The surface this binder covers on Alba, a DNA/RNA-binding protein from Methanococcaceae, is mostly helical, with methionine, valine and leucine side chains set among polar ones. The binder is an 83-residue minibinder.

Target sequence: MGANMTNSIYIGSKGTMNYVNAVMTLFNDPSVKEVILKARGKAIIKAIDVEEVLKNRVLTSVKVQNITLGTEILKNNTGKEINVSTIEIILINEETE

Starting design: DSEKLYKAARKVMEKNGISEALTNKEKLKEIKNDEEKQMDYFIENFRLIIKNLKKIQPITGKEQIKIFKFLYNFLEDQLKKLQ

The two are predicted to dock like this:
Amino acid sequence: MGANMTNSIYIGSKGTMNYVNAVMTLFNDPSVKEVILKARGKAIIKAIDVEEVLKNRVLTSVKVQNITLGTEILKNNTGKEINVSTIEIILINEETE
Amino acid sequence: DSEKLYKAARKVMEKNGISEALTNKEKLKEIKNDEEKQMDYFIENFRLIIKNLKKIQPITGKEQIKIFKFLYNFLEDQLKKLQ
Repeated sequence: MGANMTNSIYIGSKGTMNYVNAVMTLFNDPSVKEVILKARGKAIIKAIDVEEVLKNRVLTSVKVQNITLGTEILKNNTGKEINVSTIEIILINEETE
Repeated sequence: DSEKLYKAARKVMEKNGISEALTNKEKLKEIKNDEEKQMDYFIENFRLIIKNLKKIQPITGKEQIKIFKFLYNFLEDQLKKLQ
């Protein structure tokens, strides 16, 4: 139950600060040990910005546990298939009590 | 106890001009429509609070998260009041 909770944040068009706040909201729950940032294409840069802001400026106990890179095949508005890069960034908060 | 933590944070904010900074309507209007500037302004003030709190008491990561959420809601409310 707790370990399988949905702790993923999909990075979209909102500002970096909104996603930083979302991560902090999840880590405010003592049962949450991991937060996963998921992003595609141009949003990957924002996902990196989010983890760098968290790690270096907001909460230094946050660490990047793992990064997984991949590719998805999507169809655009004209029906053409395109390859889109993907990233999953697993964040942990090492400082507990 | 969370109430004790927030009381200490508020005192640090008042002593260090952070309460004034985060309620300054001229500055808030300047950044109202610039998310990157809002983020930088918030984070710099948050870090100043944590830095000054650490001078007078130990602060855990969980306590830092609580202070972050408190300030985030506070600044969000101040930005909403700009009309």

Nobody has measured binding here; every structure and outcome is a computer prediction.

At the start, the binder's fourth helix lays M39, F42, I43 and F46 across a patch that includes target M17, V53, R57 and V58. Its fifth helix brings I65, F68, K69 and Y72 alongside the target stretch from M17 to N28. All swaps are in the binder, and each round starts from the running best, which changes only when a variant beats it.

Round 1. How does M39I with E44D alter the way the binder recognises the target?

Result: Predicted recognition worsens. Binder M39 rests on target T16, M17 and V53, while E44 has no regular partner. The variant cannot be placed reliably, and neither swap can be blamed alone.

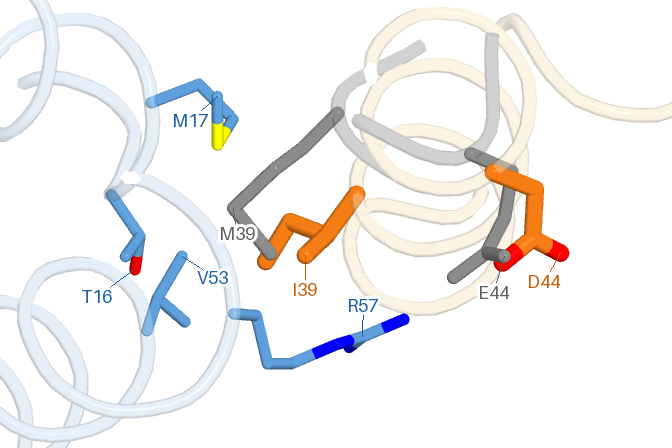
M39I and E44D near target T16, M17, V53 and R57, with old side chains gray, new ones orange and target residues blue. These views use one predicted model apiece and draw its polar contacts as dashes; a bond that most other predictions lack is treated as absent in the text.

Round 2. Is binding worse or better with R47F?

Result: Worse, by prediction. Binder R47 only grazes target N56 and R57, yet the variant has no dependable placement. Such light contacts do not explain the loss.

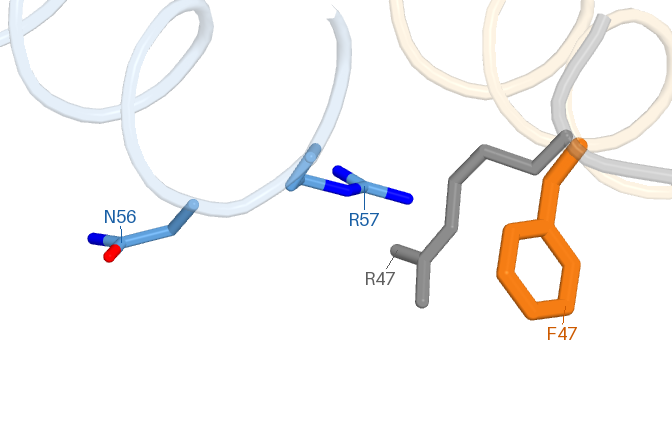
R47F beside target N56 and R57.

Round 3. True or false: the variant with K62Y and F68M binds less tightly than the running best.

Result: False; predicted binding is roughly equal. The binder sits differently, however: position 62 moves from target E97 to K55, and position 68 leaves target M17, V20, N21, M24 and V58 for I48 and I87. The tie therefore says little about methionine at the original site.

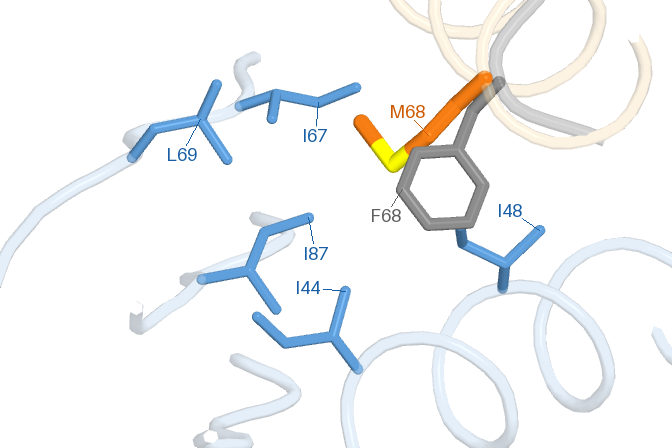
F68M with target I44, I48, I67, L69 and I87, the old binder overlaid on the new pose.

Round 4. How does I43E change binding?

Result: It sharply erodes predicted binding. Binder I43 lies against target R57 and V58, and with glutamate no convincing complex forms. Burying a charge beside valine probably costs more than pairing with arginine could repay.

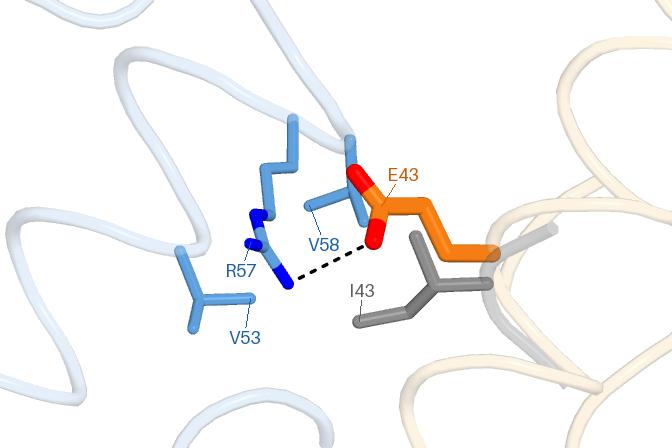
I43E with target V53, R57 and V58.

Round 5. What does F46I do to recognition of the target?

Result: Modelled recognition worsens. Binder F46 leans on target V58, and the variant's placement is uncertain. The shorter, branched isoleucine may not reach as the ring does.

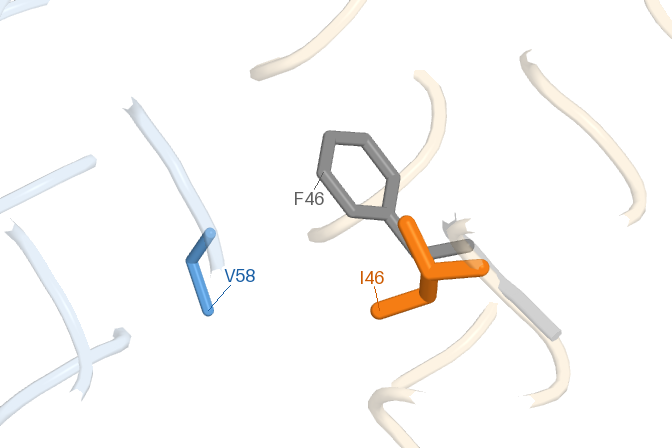
F46I next to target V58.

Round 6. Is binding worse or better with F42W and K62N?

Result: Far worse, as computed. Binder F42 touches target M17 and binder K62 touches target E97, but the variant finds no clear seat. Tryptophan may be too bulky, though the swaps are not tested separately.

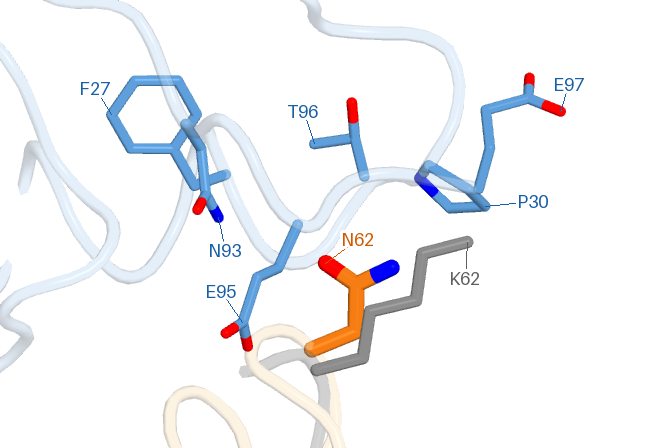
K62N with target F27, P30, N93, E95, T96 and E97.

Round 7. True or false: D40N with Y72F loosens the binder's hold.

Result: False; expected binding is about equal. At binder position 40, a salt bridge to target R57 becomes a hydrogen bond. Binder F72 still covers target M17 and N21 but lacks the hydrogen bond to N18, which suggests that the ring matters more than the hydroxyl. Neither swap is kept.

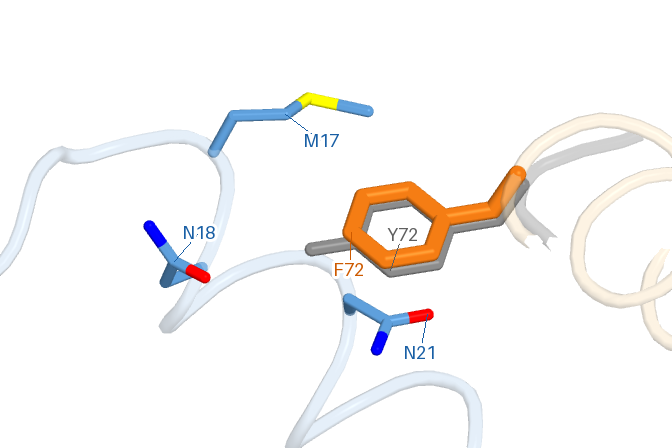
Y72F beside target M17, N18 and N21.

Round 8. Briefly, what does I43M do to binding?

Result: It erodes predicted binding. Where binder I43 fits against target R57 and V58, methionine yields no trustworthy arrangement. Both are hydrophobic, so isoleucine's compact shape seems to count too.

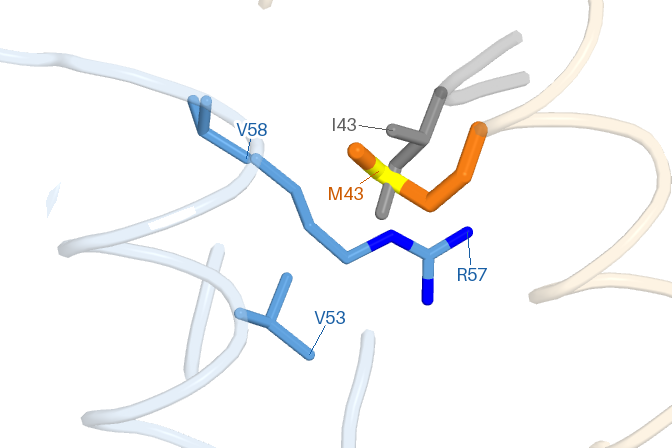
I43M with target V53, R57 and V58.

Round 9. How do M39E and F46A alter recognition?

Result: Predicted recognition worsens greatly, with no reliable pose. One swap offers a charge to target T16, M17 and V53, and the other removes the ring that meets target V58. Either could be responsible.

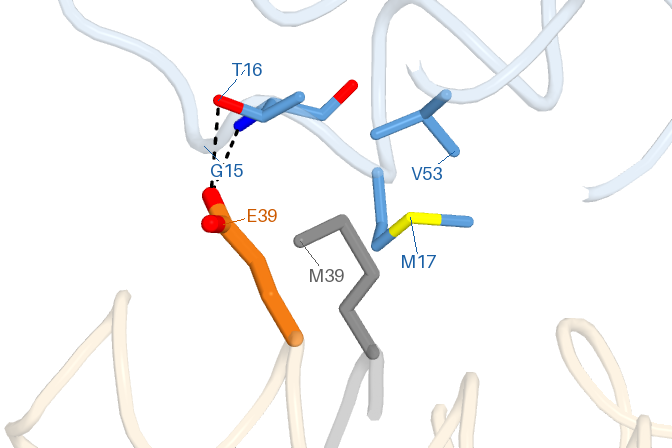
M39E near target G15, T16, M17 and V53.

Round 10. Is binding worse or better with F68R?

Result: Far worse in the model. Binder F68 nestles among target M17, V20, N21, M24 and V58, whereas the arginine variant cannot be confidently positioned. This largely nonpolar patch probably offers little to a charged group.

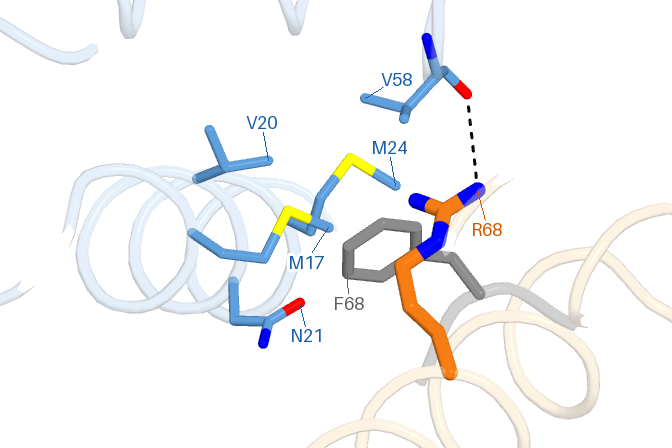
F68R among target M17, V20, N21, M24 and V58.

Round 11. True or false: the E44R variant binds less tightly than the running best.

Result: False; computed binding is roughly equal. Neither side chain keeps a steady contact with the target, which fits a tie, although the binder takes a different pose.

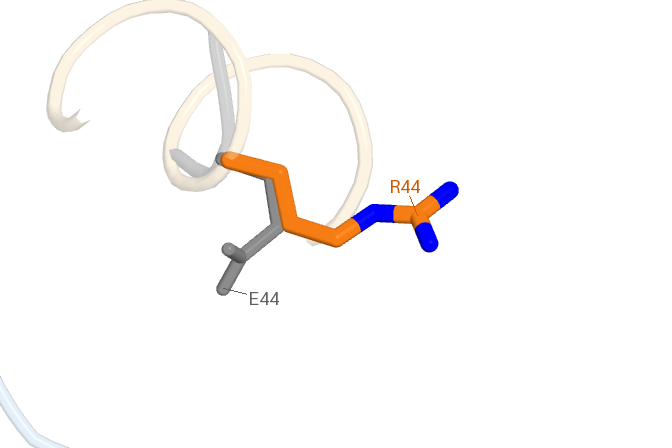
E44R, with the old binder overlaid on the new pose and no target residue near enough to draw.

Round 12. In short, how does F68L change binding?

Result: It severely erodes predicted binding, leaving no credible pose. Leucine is hydrophobic too, but presumably cannot span target M17, V20, N21, M24 and V58 as the broad, flat ring does.

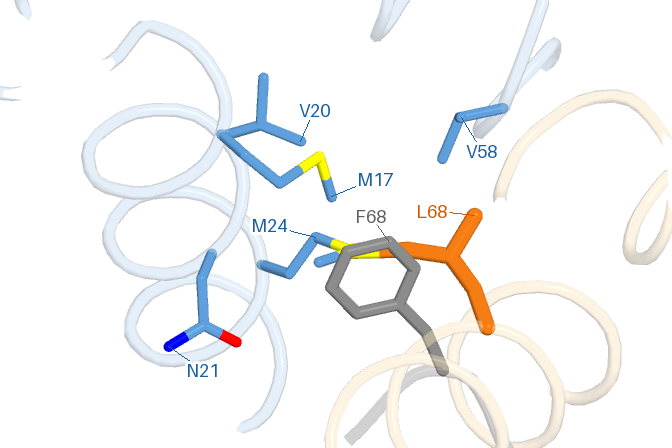
F68L among target M17, V20, N21, M24 and V58.

Round 13. How does recognition respond to E44K with F68D?

Result: Modelled recognition worsens, and the binder's position becomes uncertain. Binder E44 has no steady contact to lose, while F68 covers the patch around target M24. Aspartate is the likelier cause, though this round does not isolate it.

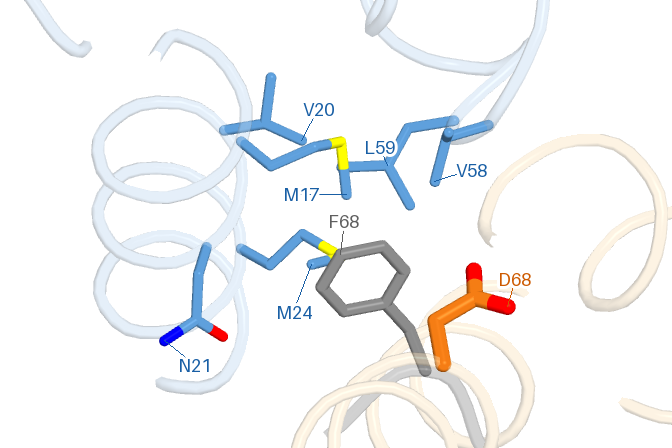
F68D with target M17, V20, N21, M24, V58 and L59.

Round 14. Is binding worse or better with F42M?

Result: Better, by prediction, and this becomes the running best. Methionine touches target M17 just as phenylalanine does. Elsewhere, binder K69 gains contact with target N28 and loses its hydrogen bond to target N21. These changes do not clearly explain the gain.

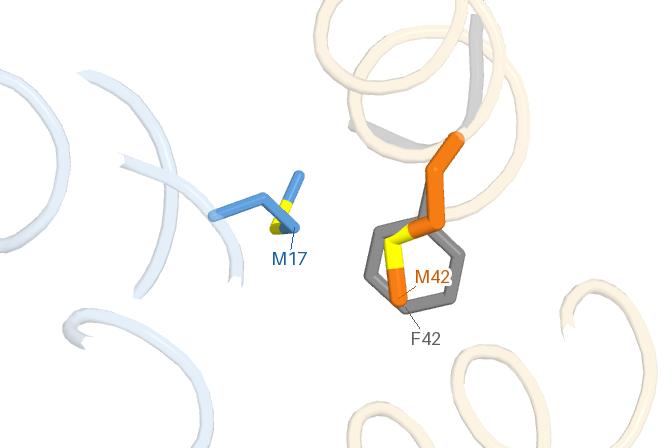
F42M beside target M17.

Round 15. True or false: adding G61P and K66R weakens binding.

Result: False; the variant is predicted to bind more tightly, and both swaps carry forward. Binder G61 makes a backbone hydrogen bond to target E95, whereas P61 rests on target S61. Position 66 only brushes target N28 either way, and binder Y72 picks up a hydrogen bond to target N18, as in the starting design. Proline may steady its helix near the beginning, but the credit belongs to the pair.

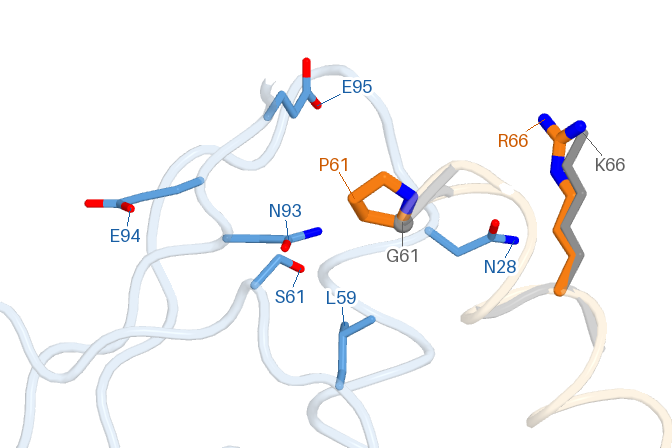
G61P and K66R with target N28, L59, S61, N93, E94 and E95.

Round 16. Put simply, how do R66K and Y72I change binding?

Result: They greatly erode expected binding. Binder Y72 engages target M17, N18 and N21, but I72 holds nothing steadily. The binder shifts, bringing K66 onto target I48 and into a salt bridge with target D49, while binder M39 and I43 lose target M17 and binder F46 loses target V58. Loss of the ring is a plausible cause.

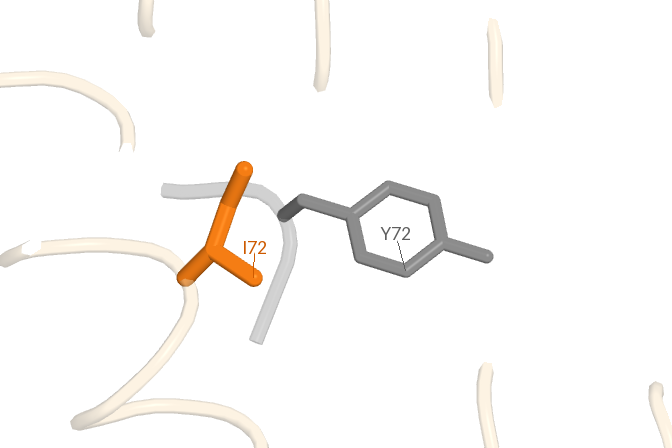
Y72I, with the old binder overlaid on the new pose and no target residue within drawing range.

Round 17. How do M42I and I65Q alter recognition?

Result: Predicted recognition worsens greatly, and no dependable complex emerges. Binder M42 meets target M17, and binder I65 sits among target M24, F27, N28 and L59. Polar glutamine may suit that mostly oily site poorly, though M42I could contribute.

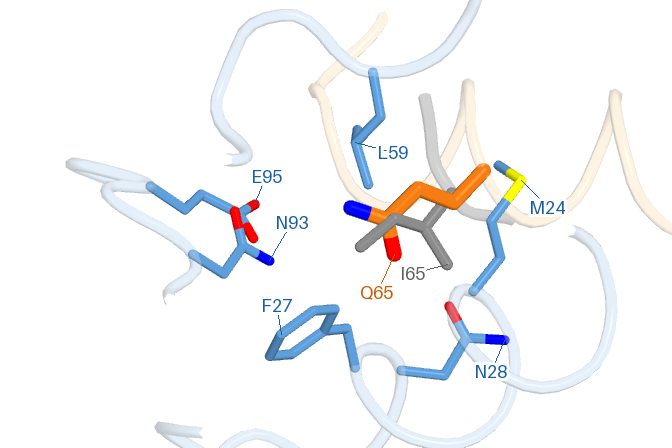
I65Q with target M24, F27, N28, L59, N93 and E95.

Round 18. Is binding worse or better with M42F and K69L?

Result: Better, as modelled, and both swaps join the running best. Binder position 42 stays on target M17. Binder L69 gives up lysine's hydrogen bond to target T25 but lies against M24 as well as T25 and N28. Since M42F undoes an earlier gain, leucine's nonpolar packing is the likelier benefit, though it is never tested alone.

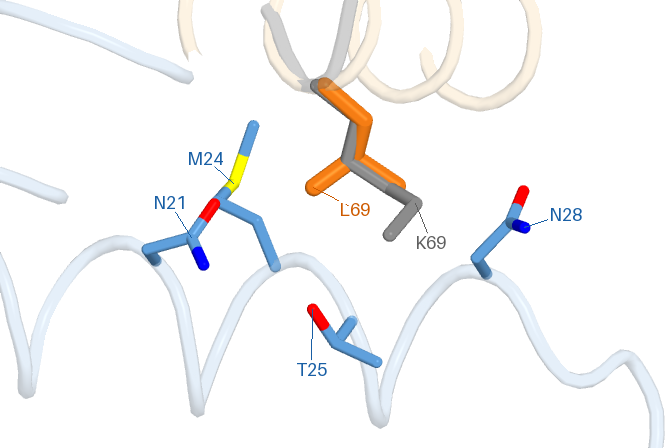
K69L beside target N21, M24, T25 and N28.

Round 19. True or false: the variant with M39F and R47K binds less tightly than the running best.

Result: True, it is predicted to bind less tightly. Binder F39 keeps target M17 and V53 but misses T16. Binder R47 by now hydrogen-bonds to the backbone of target R57, whereas K47 puts a like charge near that arginine. Binder I43 also loses target M17 and V58, so both crowding and repulsion may play a part.

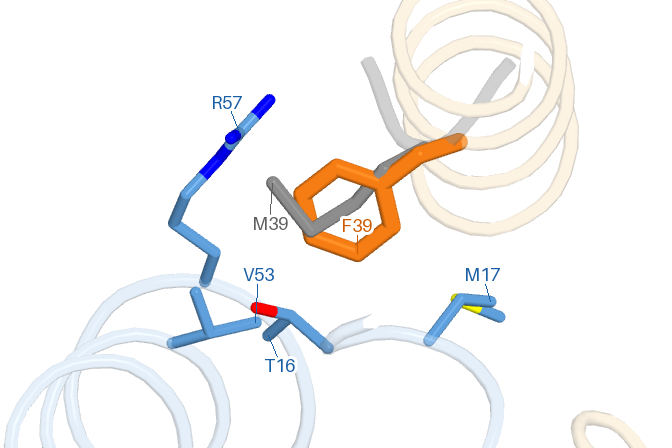
M39F near target T16, M17, V53 and R57.

The best design overall comes from round 18 and is predicted to bind far better than the start, with a confidently modelled interface. It carries G61P, K66R and K69L, with position 42 back to phenylalanine.

Final design: DSEKLYKAARKVMEKNGISEALTNKEKLKEIKNDEEKQMDYFIENFRLIIKNLKKIQPITPKEQIRIFLFLYNFLEDQLKKLQ

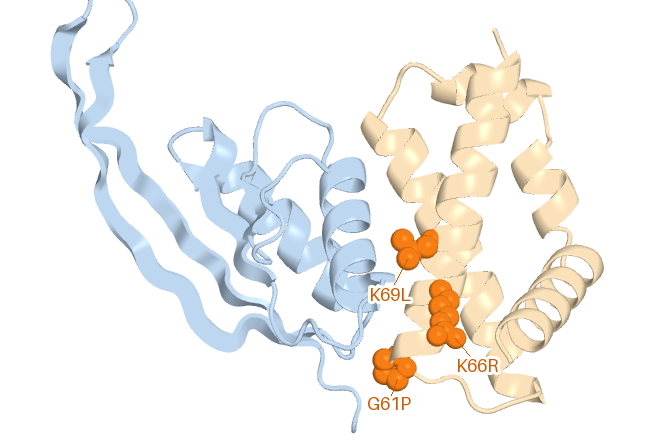
The whole final complex, with the target pale blue, the binder pale orange and side chains that differ from the start as orange spheres.

What, then, does this target want? The predictions favor a closely fitted hydrophobic face on two binder helices. On the fifth, they favor F68 over the patch between target M17, M24 and V58, flanked by I65 and L69, with an aromatic ring at 72 over target M17 and N21. Proline at 61 is favored in company with arginine at 66. On the fourth, they favor M39, I43 and F46, with methionine or phenylalanine at 42. Target R57 takes polar partners: in the final model, binder D40 and E44 form salt bridges with it and binder R47 bonds to its backbone, although earlier variants lacking either acid hold level.

The predictions argue against putting charged or polar side chains into the hydrophobic face, against trading the rings at 46, 68 or 72 for branched aliphatic side chains, and against assuming that one oily residue can stand in for another.